# Nanobody substitutions at the interface with an XRE family regulator

The starting design is a 122-residue nanobody (VHH) that sits against helical and loop residues of its target, an XRE family transcriptional regulator from Bacillota. All structures here are computed, so every effect on binding should be read as a prediction.

Target: MKKSLSEARVEMGYTQDEMSKLLKIGISTYNQYETGARNVPAEIVDEISRILKIEKSEFFLPTKFTISKLKAS

Starting nanobody: QVQLQESGGGLVQAGGSLRLSCAKSGRSSSIIRMGWFRQAPGKEREFVAAINIEVDTTNYADSVKGRFTILRDKGMNTAYLQMNSLEPEDTAVYYCAAGRFTPDNITKKVFWGQGTQVTVSS

In silico complex, binder last:
Amino acid sequence: MKKSLSEARVEMGYTQDEMSKLLKIGISTYNQYETGARNVPAEIVDEISRILKIEKSEFFLPTKFTISKLKAS
Amino acid sequence: QVQLQESGGGLVQAGGSLRLSCAKSGRSSSIIRMGWFRQAPGKEREFVAAINIEVDTTNYADSVKGRFTILRDKGMNTAYLQMNSLEPEDTAVYYCAAGRFTPDNITKKVFWGQGTQVTVSS
């Protein structure tokens, strides 16, 4: 299963605050990217891939439906 | 290939100050954070302070906030821990750490120094 953005970030050792600083965005905006409350612009996806050293194909950006599937028991 | 060399430990009286240094030699893409952990006899190794070397964010254990300051020197790959207002409870072996750890998560490979003793007498 592909990693969520949150899982990829934690695996690479970054805090959300550090991601927001590296991406030059607000921390609330970054949090919304991880929760799926806000769409991630293509340019930011490219930067995330570079920062986390992970191919775009190896992680997903959660949505409400994606979050429900990850929580299924 | 990555090696960490601590220095600056020693014996100091309560209320005194010490500065620890940690020099990193070698390179690894797995290093974004340098920091310090400590271990007192009979206790588990605990987090003290860390700095992200890409963005210079810092984190401190509650027990050292306001007394300890972590710094780094970009040109020398060296981290420093300035320890002020030392208390006997700060007595421990202090280990430099480098890697992708966070204060409460050491699930990735972490490079460790050999440790330096800090002893605070009353």
């Amino acid at each position: 299963m592909k990693k969520s953005l949150s899982e990829a970030r934690v695996e690479m050792g970054y805090t959300q605050d550090e991601m927001s600083k590296l991406l030059k965005i607000g921390i609330s905006t970054y949090n919304q990217y991880e929760t799926g409350a806000r769409n991630v612009p293509a340019e930011i996806v490219d930067e995330i891939s570079r920062i986390l050293k992970i191919e775009k194909s190896e992680f997903f950006l959660p949505t409400k439906f994606t979050i429900s599937k990850l929580k299924a028991s | 290939q990555v090696q960490l060399q601590e220095s600056g430990g020693g014996l100091v009286q309560a209320g005194g100050s010490l500065r620890l240094s940690c020099a990193k030699s070698g390179r690894s893409s797995s290093i974004i954070r340098m920091g310090w952990f400590r271990q007192a006899p009979g206790k588990e190794r605990e987090f003290v302070a860390a700095i992200n070397i890409e963005v210079d964010t810092t984190n401190y254990a509650d027990s050292v906030k306001g007394r300890f300051t972590i710094l780094r020197d970009k040109g020398m790959n060296t981290a420093y821990l300035q320890m002020n207002s030392l208390e006997p409870e700060d007595t421990a072996v202090y280990y430099c750490a480098a890697g992708r750890f966070t204060p409460d998560n050491i699930t990735k490979k972490v490079f460790w120094g050999q440790g330096t003793q800090v002893t605070v007498s009353s």

Numbering runs sequentially along each chain rather than by an antibody scheme, and residues belong to the nanobody unless marked as the target's. In CDR1, Ile32 rests on the target's Gly13–Tyr14 loop. Target Glu18, in the following helix, is surrounded by Arg33 of CDR1 and Asn52, Val55 and Thr57 of CDR2. CDR3 reaches target Met12 with Arg100 and target Glu11 with Lys108. Each variant is made from and compared with the template, the best design so far.

## The Met12–Tyr14 loop and its flanks

The first variant, p.Ser29Asp + p.Ile32Phe, replaces a serine that grazes target Lys53 and the isoleucine lying on target Gly13 and Tyr14. It is predicted to be strongly deleterious. No reliable complex emerges, and this pair alone cannot show which substitution is responsible.

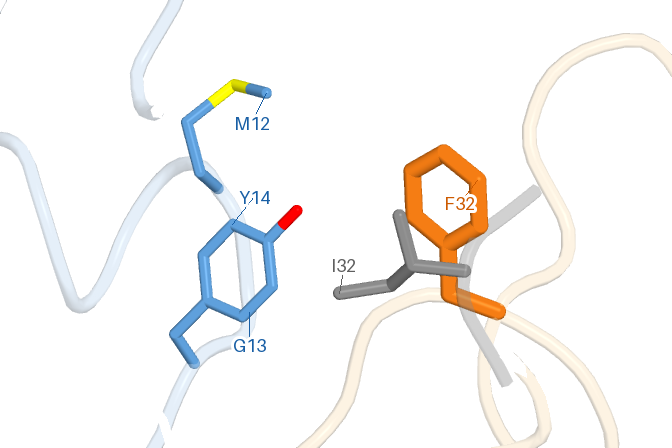
The p.Ile32Phe site beside target Met12, Gly13 and Tyr14, with the old side chain gray, the new one orange and target residues blue. Each close-up shows one of several predicted models, with close polar atoms joined by dashes; the text follows the consensus of the predictions, so the two can differ.

In p.Val55Ser + p.Arg100Gly, the valine starts against target Glu18 and Leu22, while the arginine lies along target Met12 and hydrogen-bonds to its backbone. Predicted affinity is much lower, and the placement becomes uncertain. Both replacements are smaller, so the loss of packing surface is a plausible cause.

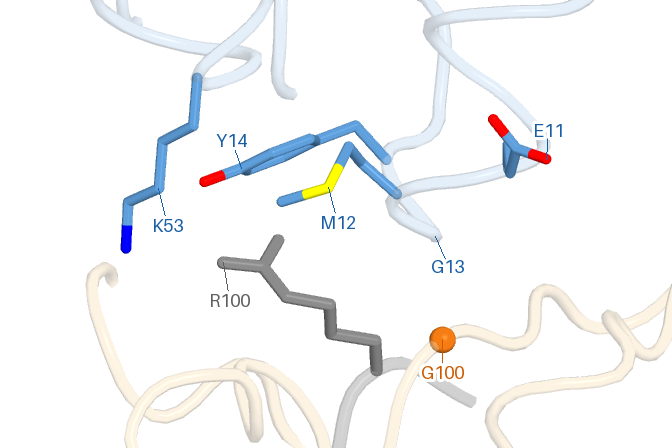
The p.Arg100Gly site with target Glu11, Met12, Gly13 and Lys53.

The single substitution p.Arg100Leu changes the same Met12-contacting arginine. Its predicted effect is strongly negative, with no dependable binding mode. Hydrophobic bulk seems insufficient here, perhaps because leucine lacks arginine's reach and charged tip.

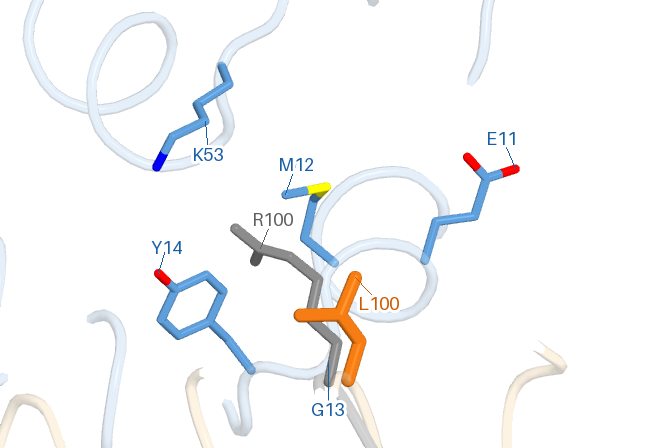
The p.Arg100Leu site with target Glu11, Met12, Gly13 and Lys53.

Further along CDR3, p.Thr102Ile replaces a residue that only brushes target Gly13. This is predicted to be neutral, and the template is retained. Isoleucine rests on target Val10, Gly13 and Tyr14, but the wider contact brings no evident gain.

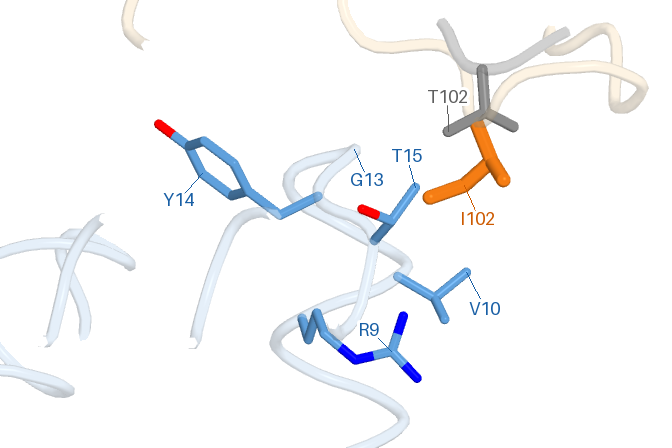
The p.Thr102Ile site with target Val10, Gly13, Tyr14 and Thr15.

Next, p.Ile32Phe is tested alone at the contact with target Gly13 and Tyr14. It is computed to be highly unfavorable, leaving no trustworthy pose, so it could account for the first variant's result. Glycine exposes the target backbone, which may fit closely against compact, branched isoleucine.

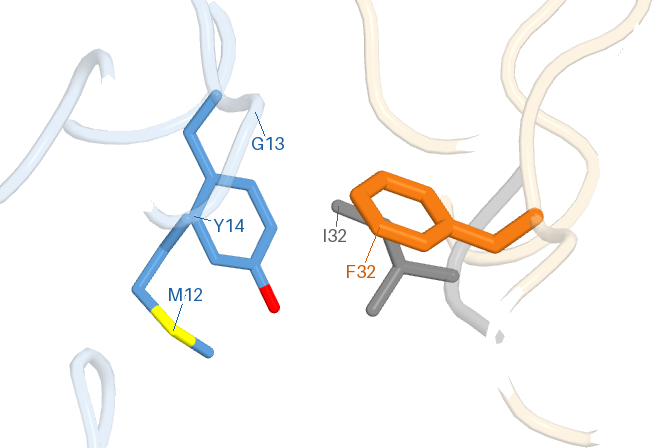
The p.Ile32Phe site with target Met12, Gly13 and Tyr14.

## The Glu18 helix and neighboring CDR3 positions

The variant p.Ile32Ala + p.Arg33Lys + p.Thr57Glu + p.Asn105Ile spans all three CDRs. Besides Ile32 on the target loop, it replaces Arg33, which hydrogen-bonds to the target Gly13 backbone and forms a salt bridge with target Glu18. Thr57 hydrogen-bonds to that glutamate and leans on target Lys21, whereas Asn105 has no persistent partner. The combination is predicted to be very harmful, and the pose is unresolved. Lost packing at 32 and a new acid near target Glu18 are possible causes, though neither is isolated.

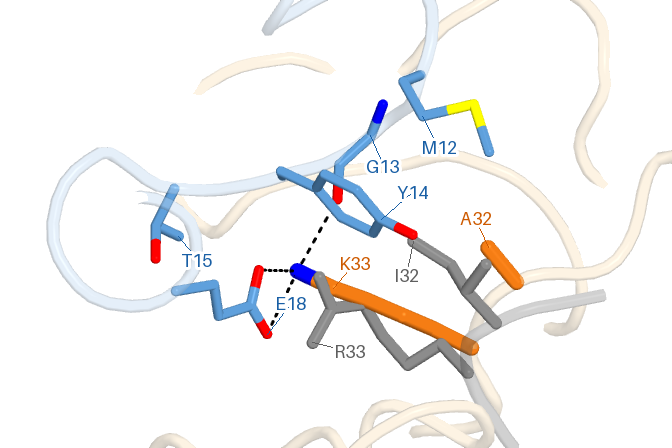
The p.Arg33Lys and p.Ile32Ala sites with target Gly13, Tyr14 and Glu18.

With p.Ser28Asp + p.Val55Leu, the serine has no lasting contact and the valine touches target Glu18 and Leu22. Predicted affinity is about the same, so neither substitution is kept. Asp28 also lacks a partner, and Leu55 preserves valine's contacts, as suits a similar aliphatic residue. Asn105 gains contact with target Val10, while Ile32 loses target Gly13 and Glu54 no longer packs against target Tyr14.

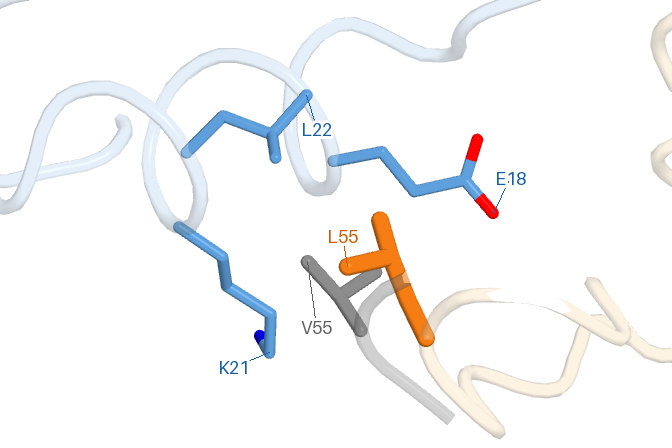
The p.Val55Leu site with target Glu18, Lys21 and Leu22.

The substitution p.Phe101Val removes a ring that scarcely meets target Gly13. The predicted effect is severely negative, and the nanobody cannot be placed reliably. Target contacts do not explain this, but the ring may support the shape of CDR3.

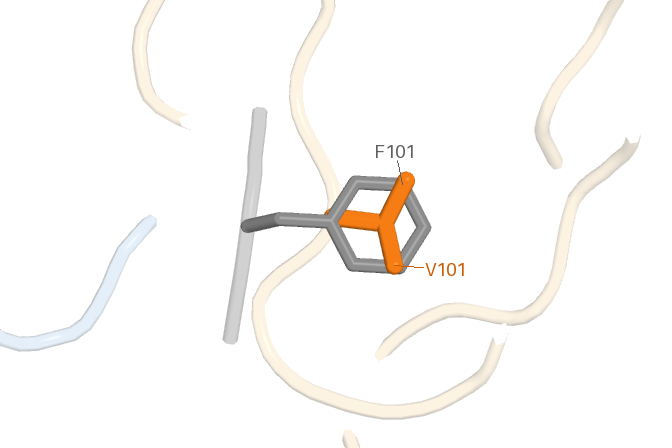
The p.Phe101Val site, with no target residue near enough to draw.

In p.Glu54Asp + p.Val55Phe + p.Arg100Ile + p.Thr102Val, Glu54 initially hydrogen-bonds to and rests on target Tyr14. Val55 meets target Glu18 and Leu22, Arg100 holds target Met12, and Thr102 skims target Gly13. The set is computed to be highly unfavorable and yields no credible pose. Replacing Arg100 with an aliphatic residue may suffice, as leucine suggests, but the other substitutions could contribute.

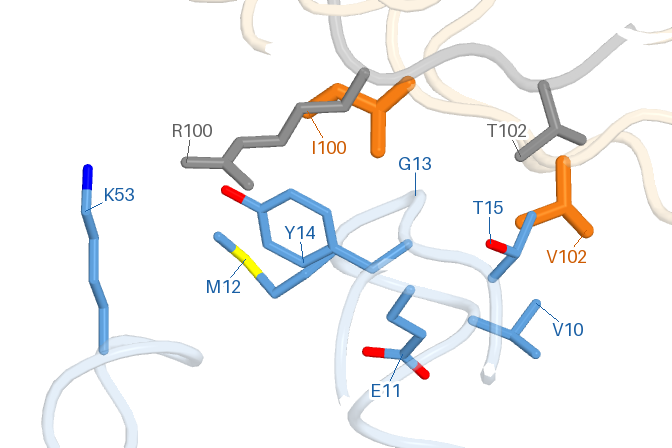
The p.Arg100Ile and p.Thr102Val sites with target Val10, Met12, Gly13 and Tyr14.

## The Val10 edge and the Gly13–Glu18 surface

The variant p.Asn105His changes a CDR3 residue with no stable target contact in the template. It is predicted to be beneficial and becomes the new template. His105 lies against target Val10, its ring probably offering a broader surface to that nonpolar side chain. The gain comes despite Ile32 losing contact with target Gly13, and Lys108 with target Glu11.

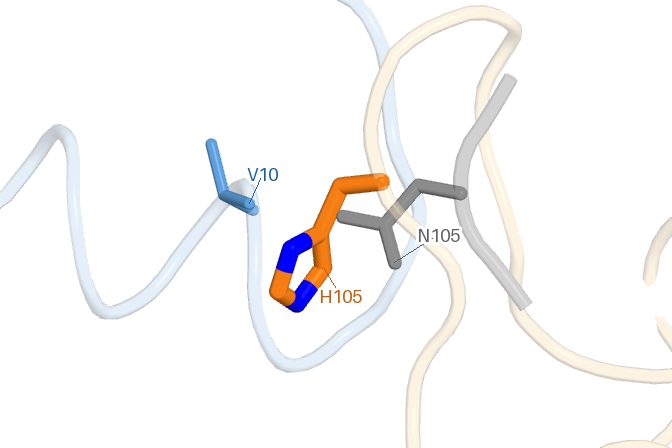
The p.Asn105His site with target Val10.

The pair p.Arg33Ile + p.Phe101Leu replaces the arginine linking target Gly13 and Glu18 and the ring at the margin of that glycine. Predicted affinity is far lower, with no well-defined complex. Isoleucine can supply neither the hydrogen bond nor the salt bridge, and leucine is not aromatic, so either substitution could be responsible.

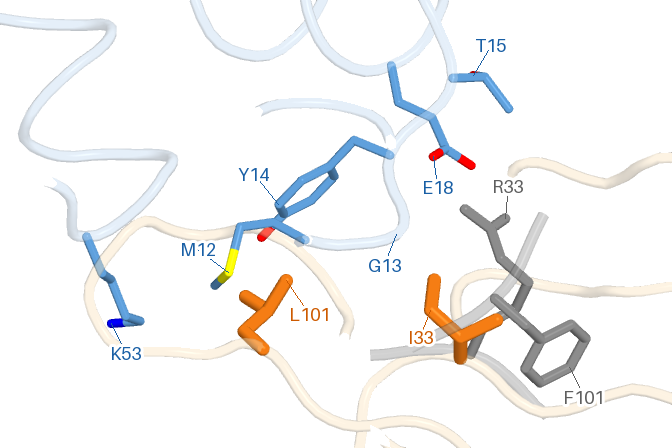
The p.Arg33Ile + p.Phe101Leu variant laid onto the earlier pose, with target Gly13, Tyr14 and Glu18.

In p.Ile32Phe + p.Asn52Thr, the template's isoleucine rests on target Tyr14, and the asparagine packs against and hydrogen-bonds to target Glu18. This is predicted to be strongly deleterious, and no pose is reliable. Phe32 already has this effect alone on the starting design, so little can be inferred about Thr52.

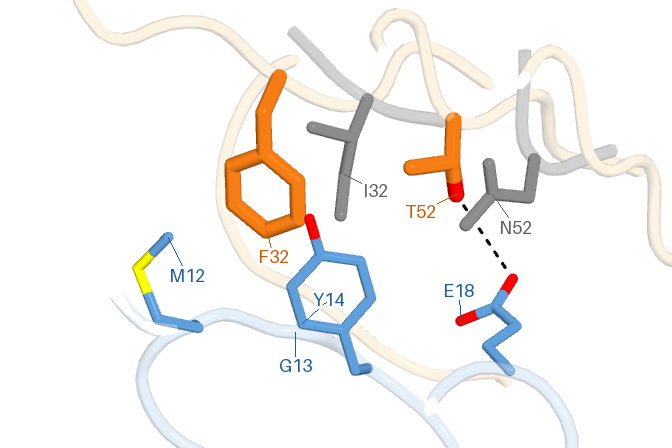
The p.Ile32Phe and p.Asn52Thr sites with target Gly13, Tyr14 and Glu18.

The variant p.Arg33Lys + p.Val55Leu + p.Phe101Tyr + p.Ile106Val alters the link to target Gly13 and Glu18, the valine on target Glu18 and Leu22, the ring grazing target Gly13, and an isoleucine without a steady contact. The predicted effect is positive, and all four substitutions enter the template. Lys33 keeps both polar interactions, and Leu55 additionally reaches target Lys21. Tyr101 remains marginal and Val106 has no regular partner, while Thr57 loses its hydrogen bond to target Glu18. Preserved charge and aromaticity, with wider packing, may explain the result, but no single substitution can be credited.

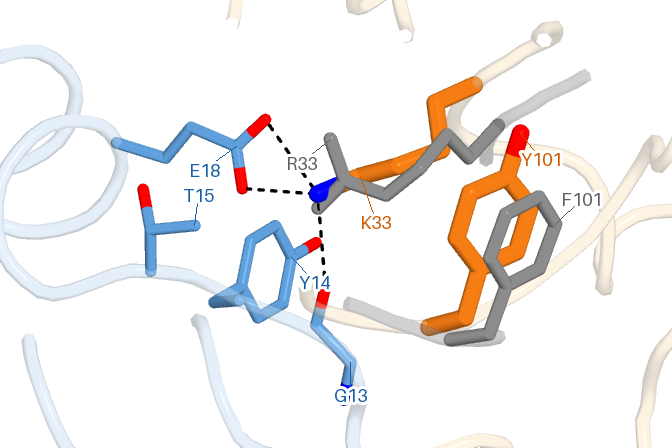
The p.Arg33Lys and p.Phe101Tyr sites with target Gly13, Tyr14, Thr15 and Glu18.

With p.Ile32Met, the isoleucine on target Tyr14 gives way to an unbranched hydrophobic chain. The change is predicted to be very harmful, leaving the placement in doubt. Together with the phenylalanine result, this suggests that shape matters here beyond hydrophobicity.

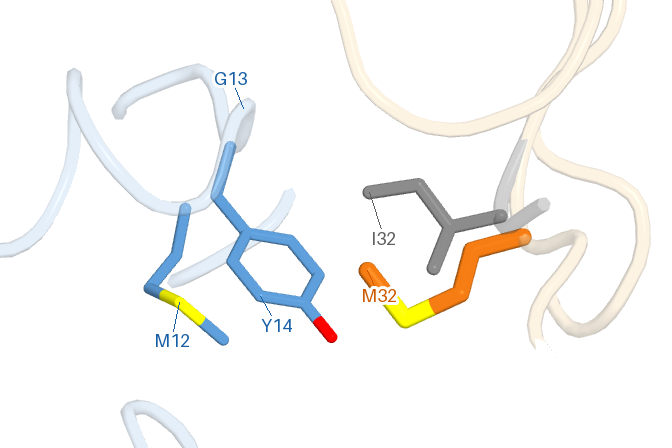
The p.Ile32Met variant laid onto the earlier pose, with target Met12, Gly13 and Tyr14.

The set p.Ile32Trp + p.Leu55Lys + p.Arg100Glu + p.His105Tyr changes Ile32 on target Tyr14, Leu55 on target Glu18, Lys21 and Leu22, and His105 on target Val10. Arg100, still bonded to the target Met12 backbone, also lies near the like-charged target Lys53. Predicted affinity is much lower, and no convincing complex forms. Any relief of that repulsion is apparently outweighed, possibly by the bulk at 32 or the loss of arginine's contacts.

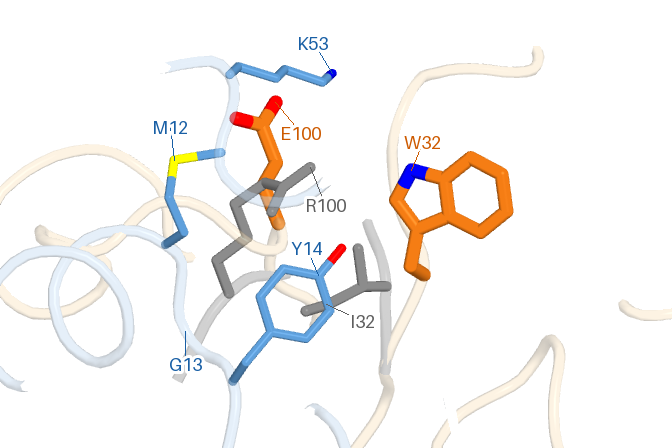
The variant's p.Arg100Glu and p.Ile32Trp sites laid onto the earlier pose, with target Met12, Gly13, Tyr14 and Lys53.

## CDR2 and the Thr15–Lys21 stretch

In p.Asn52Pro + p.Ile53Leu, the asparagine touches and hydrogen-bonds to target Glu18, and the isoleucine has no consistent contact. The pair is computed to be favorable and is carried into the template. Pro52 packs against the glutamate without the hydrogen bond, and Leu53 gains no partner. Ile32 regains target Gly13, while Arg100 loses its bond to the target Met12 backbone. Proline might stiffen CDR2 in a useful shape, although the two substitutions are not separated.

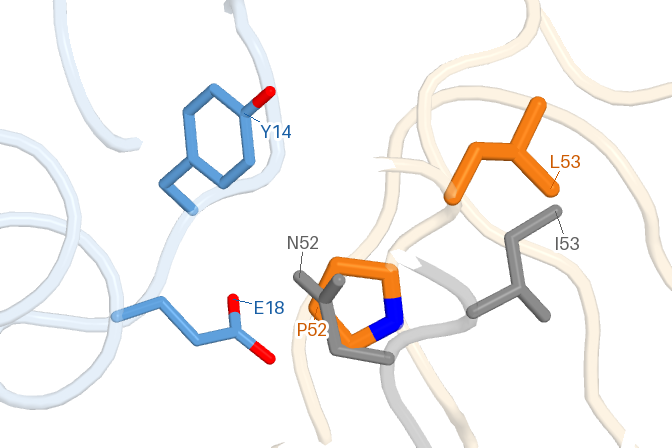
The p.Asn52Pro and p.Ile53Leu sites with target Tyr14 and Glu18.

The variant p.Pro52Phe + p.Thr57Tyr + p.Asn59Leu + p.His105Trp replaces residues resting on target Glu18, resting on Lys21, skimming Thr15 and resting on Val10, respectively. Its predicted effect is strongly negative, with no settled binding mode. Three larger aromatic side chains arrive together and may crowd the interface.

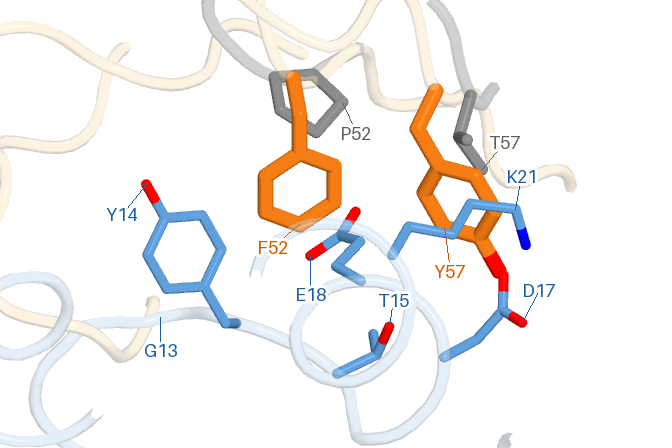
The variant's p.Thr57Tyr and p.Pro52Phe sites laid onto the earlier pose, with target Tyr14, Asp17, Glu18 and Lys21.

With p.Asn59Asp + p.Arg100Thr, the asparagine lightly touches target Thr15 and the arginine lies against target Met12. The pair is predicted to be highly deleterious, and the pose is uncertain. Arginine may matter for its length or charge even without the hydrogen bond, though Asp59 could also contribute.

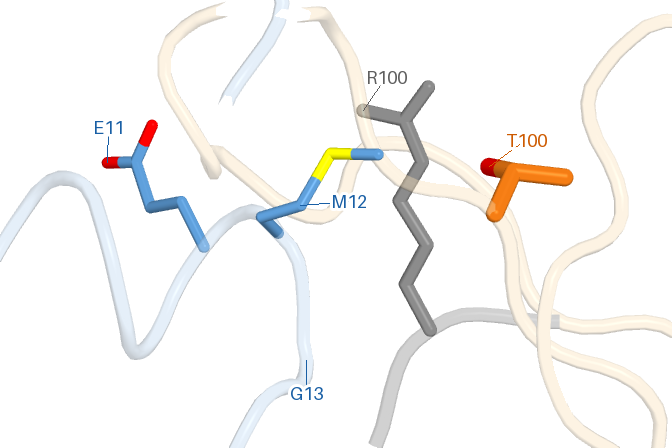
The variant's p.Arg100Thr site laid onto the earlier pose, with target Glu11, Met12 and Gly13.

## The resulting interface

The best design carries p.Arg33Lys + p.Asn52Pro + p.Ile53Leu + p.Val55Leu + p.Phe101Tyr + p.Asn105His + p.Ile106Val. Its predicted affinity is far higher than that of the starting design, and its interface is modeled with confidence. Two unchanged threonines also take part, Thr102 lying across target Gly13, Tyr14 and Thr15, and Thr107 meeting target Glu11.

Best design: QVQLQESGGGLVQAGGSLRLSCAKSGRSSSIIKMGWFRQAPGKEREFVAAIPLELDTTNYADSVKGRFTILRDKGMNTAYLQMNSLEPEDTAVYYCAAGRYTPDHVTKKVFWGQGTQVTVSS

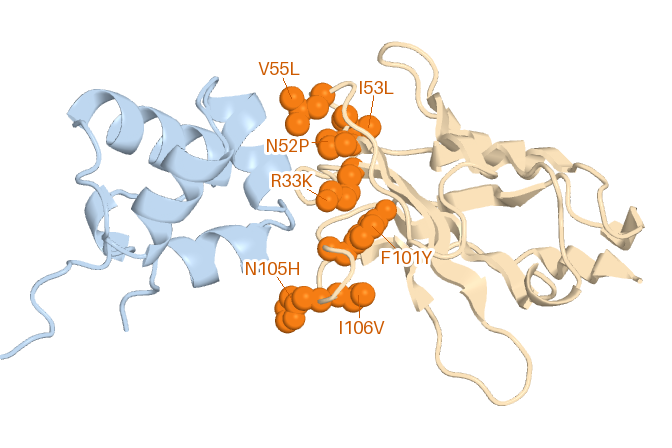
The whole final complex, with the target pale blue, the nanobody pale orange and side chains that differ from the start as orange spheres.

The predictions favor close packing on the target's Met12–Tyr14 loop, with isoleucine at nanobody position 32 and arginine at 100. They also favor a long, positive side chain at 33, linking the target Gly13 backbone to Glu18. Proline at 52, leucine at 55 and threonine at 57 cover target Glu18, Lys21 and Leu22, and the original hydrogen bonds from 52 and 57 appear dispensable. Histidine at 105, against target Val10, is the only substitution predicted to be helpful in isolation. Position 101 appears to need an aromatic ring despite its minimal target contact.

The predictions most clearly disfavor phenylalanine or methionine at 32, leucine at 100 and valine at 101. Removing the charge at 33 and placing large aromatics in CDR2 also look risky, though that evidence comes only from combined substitutions.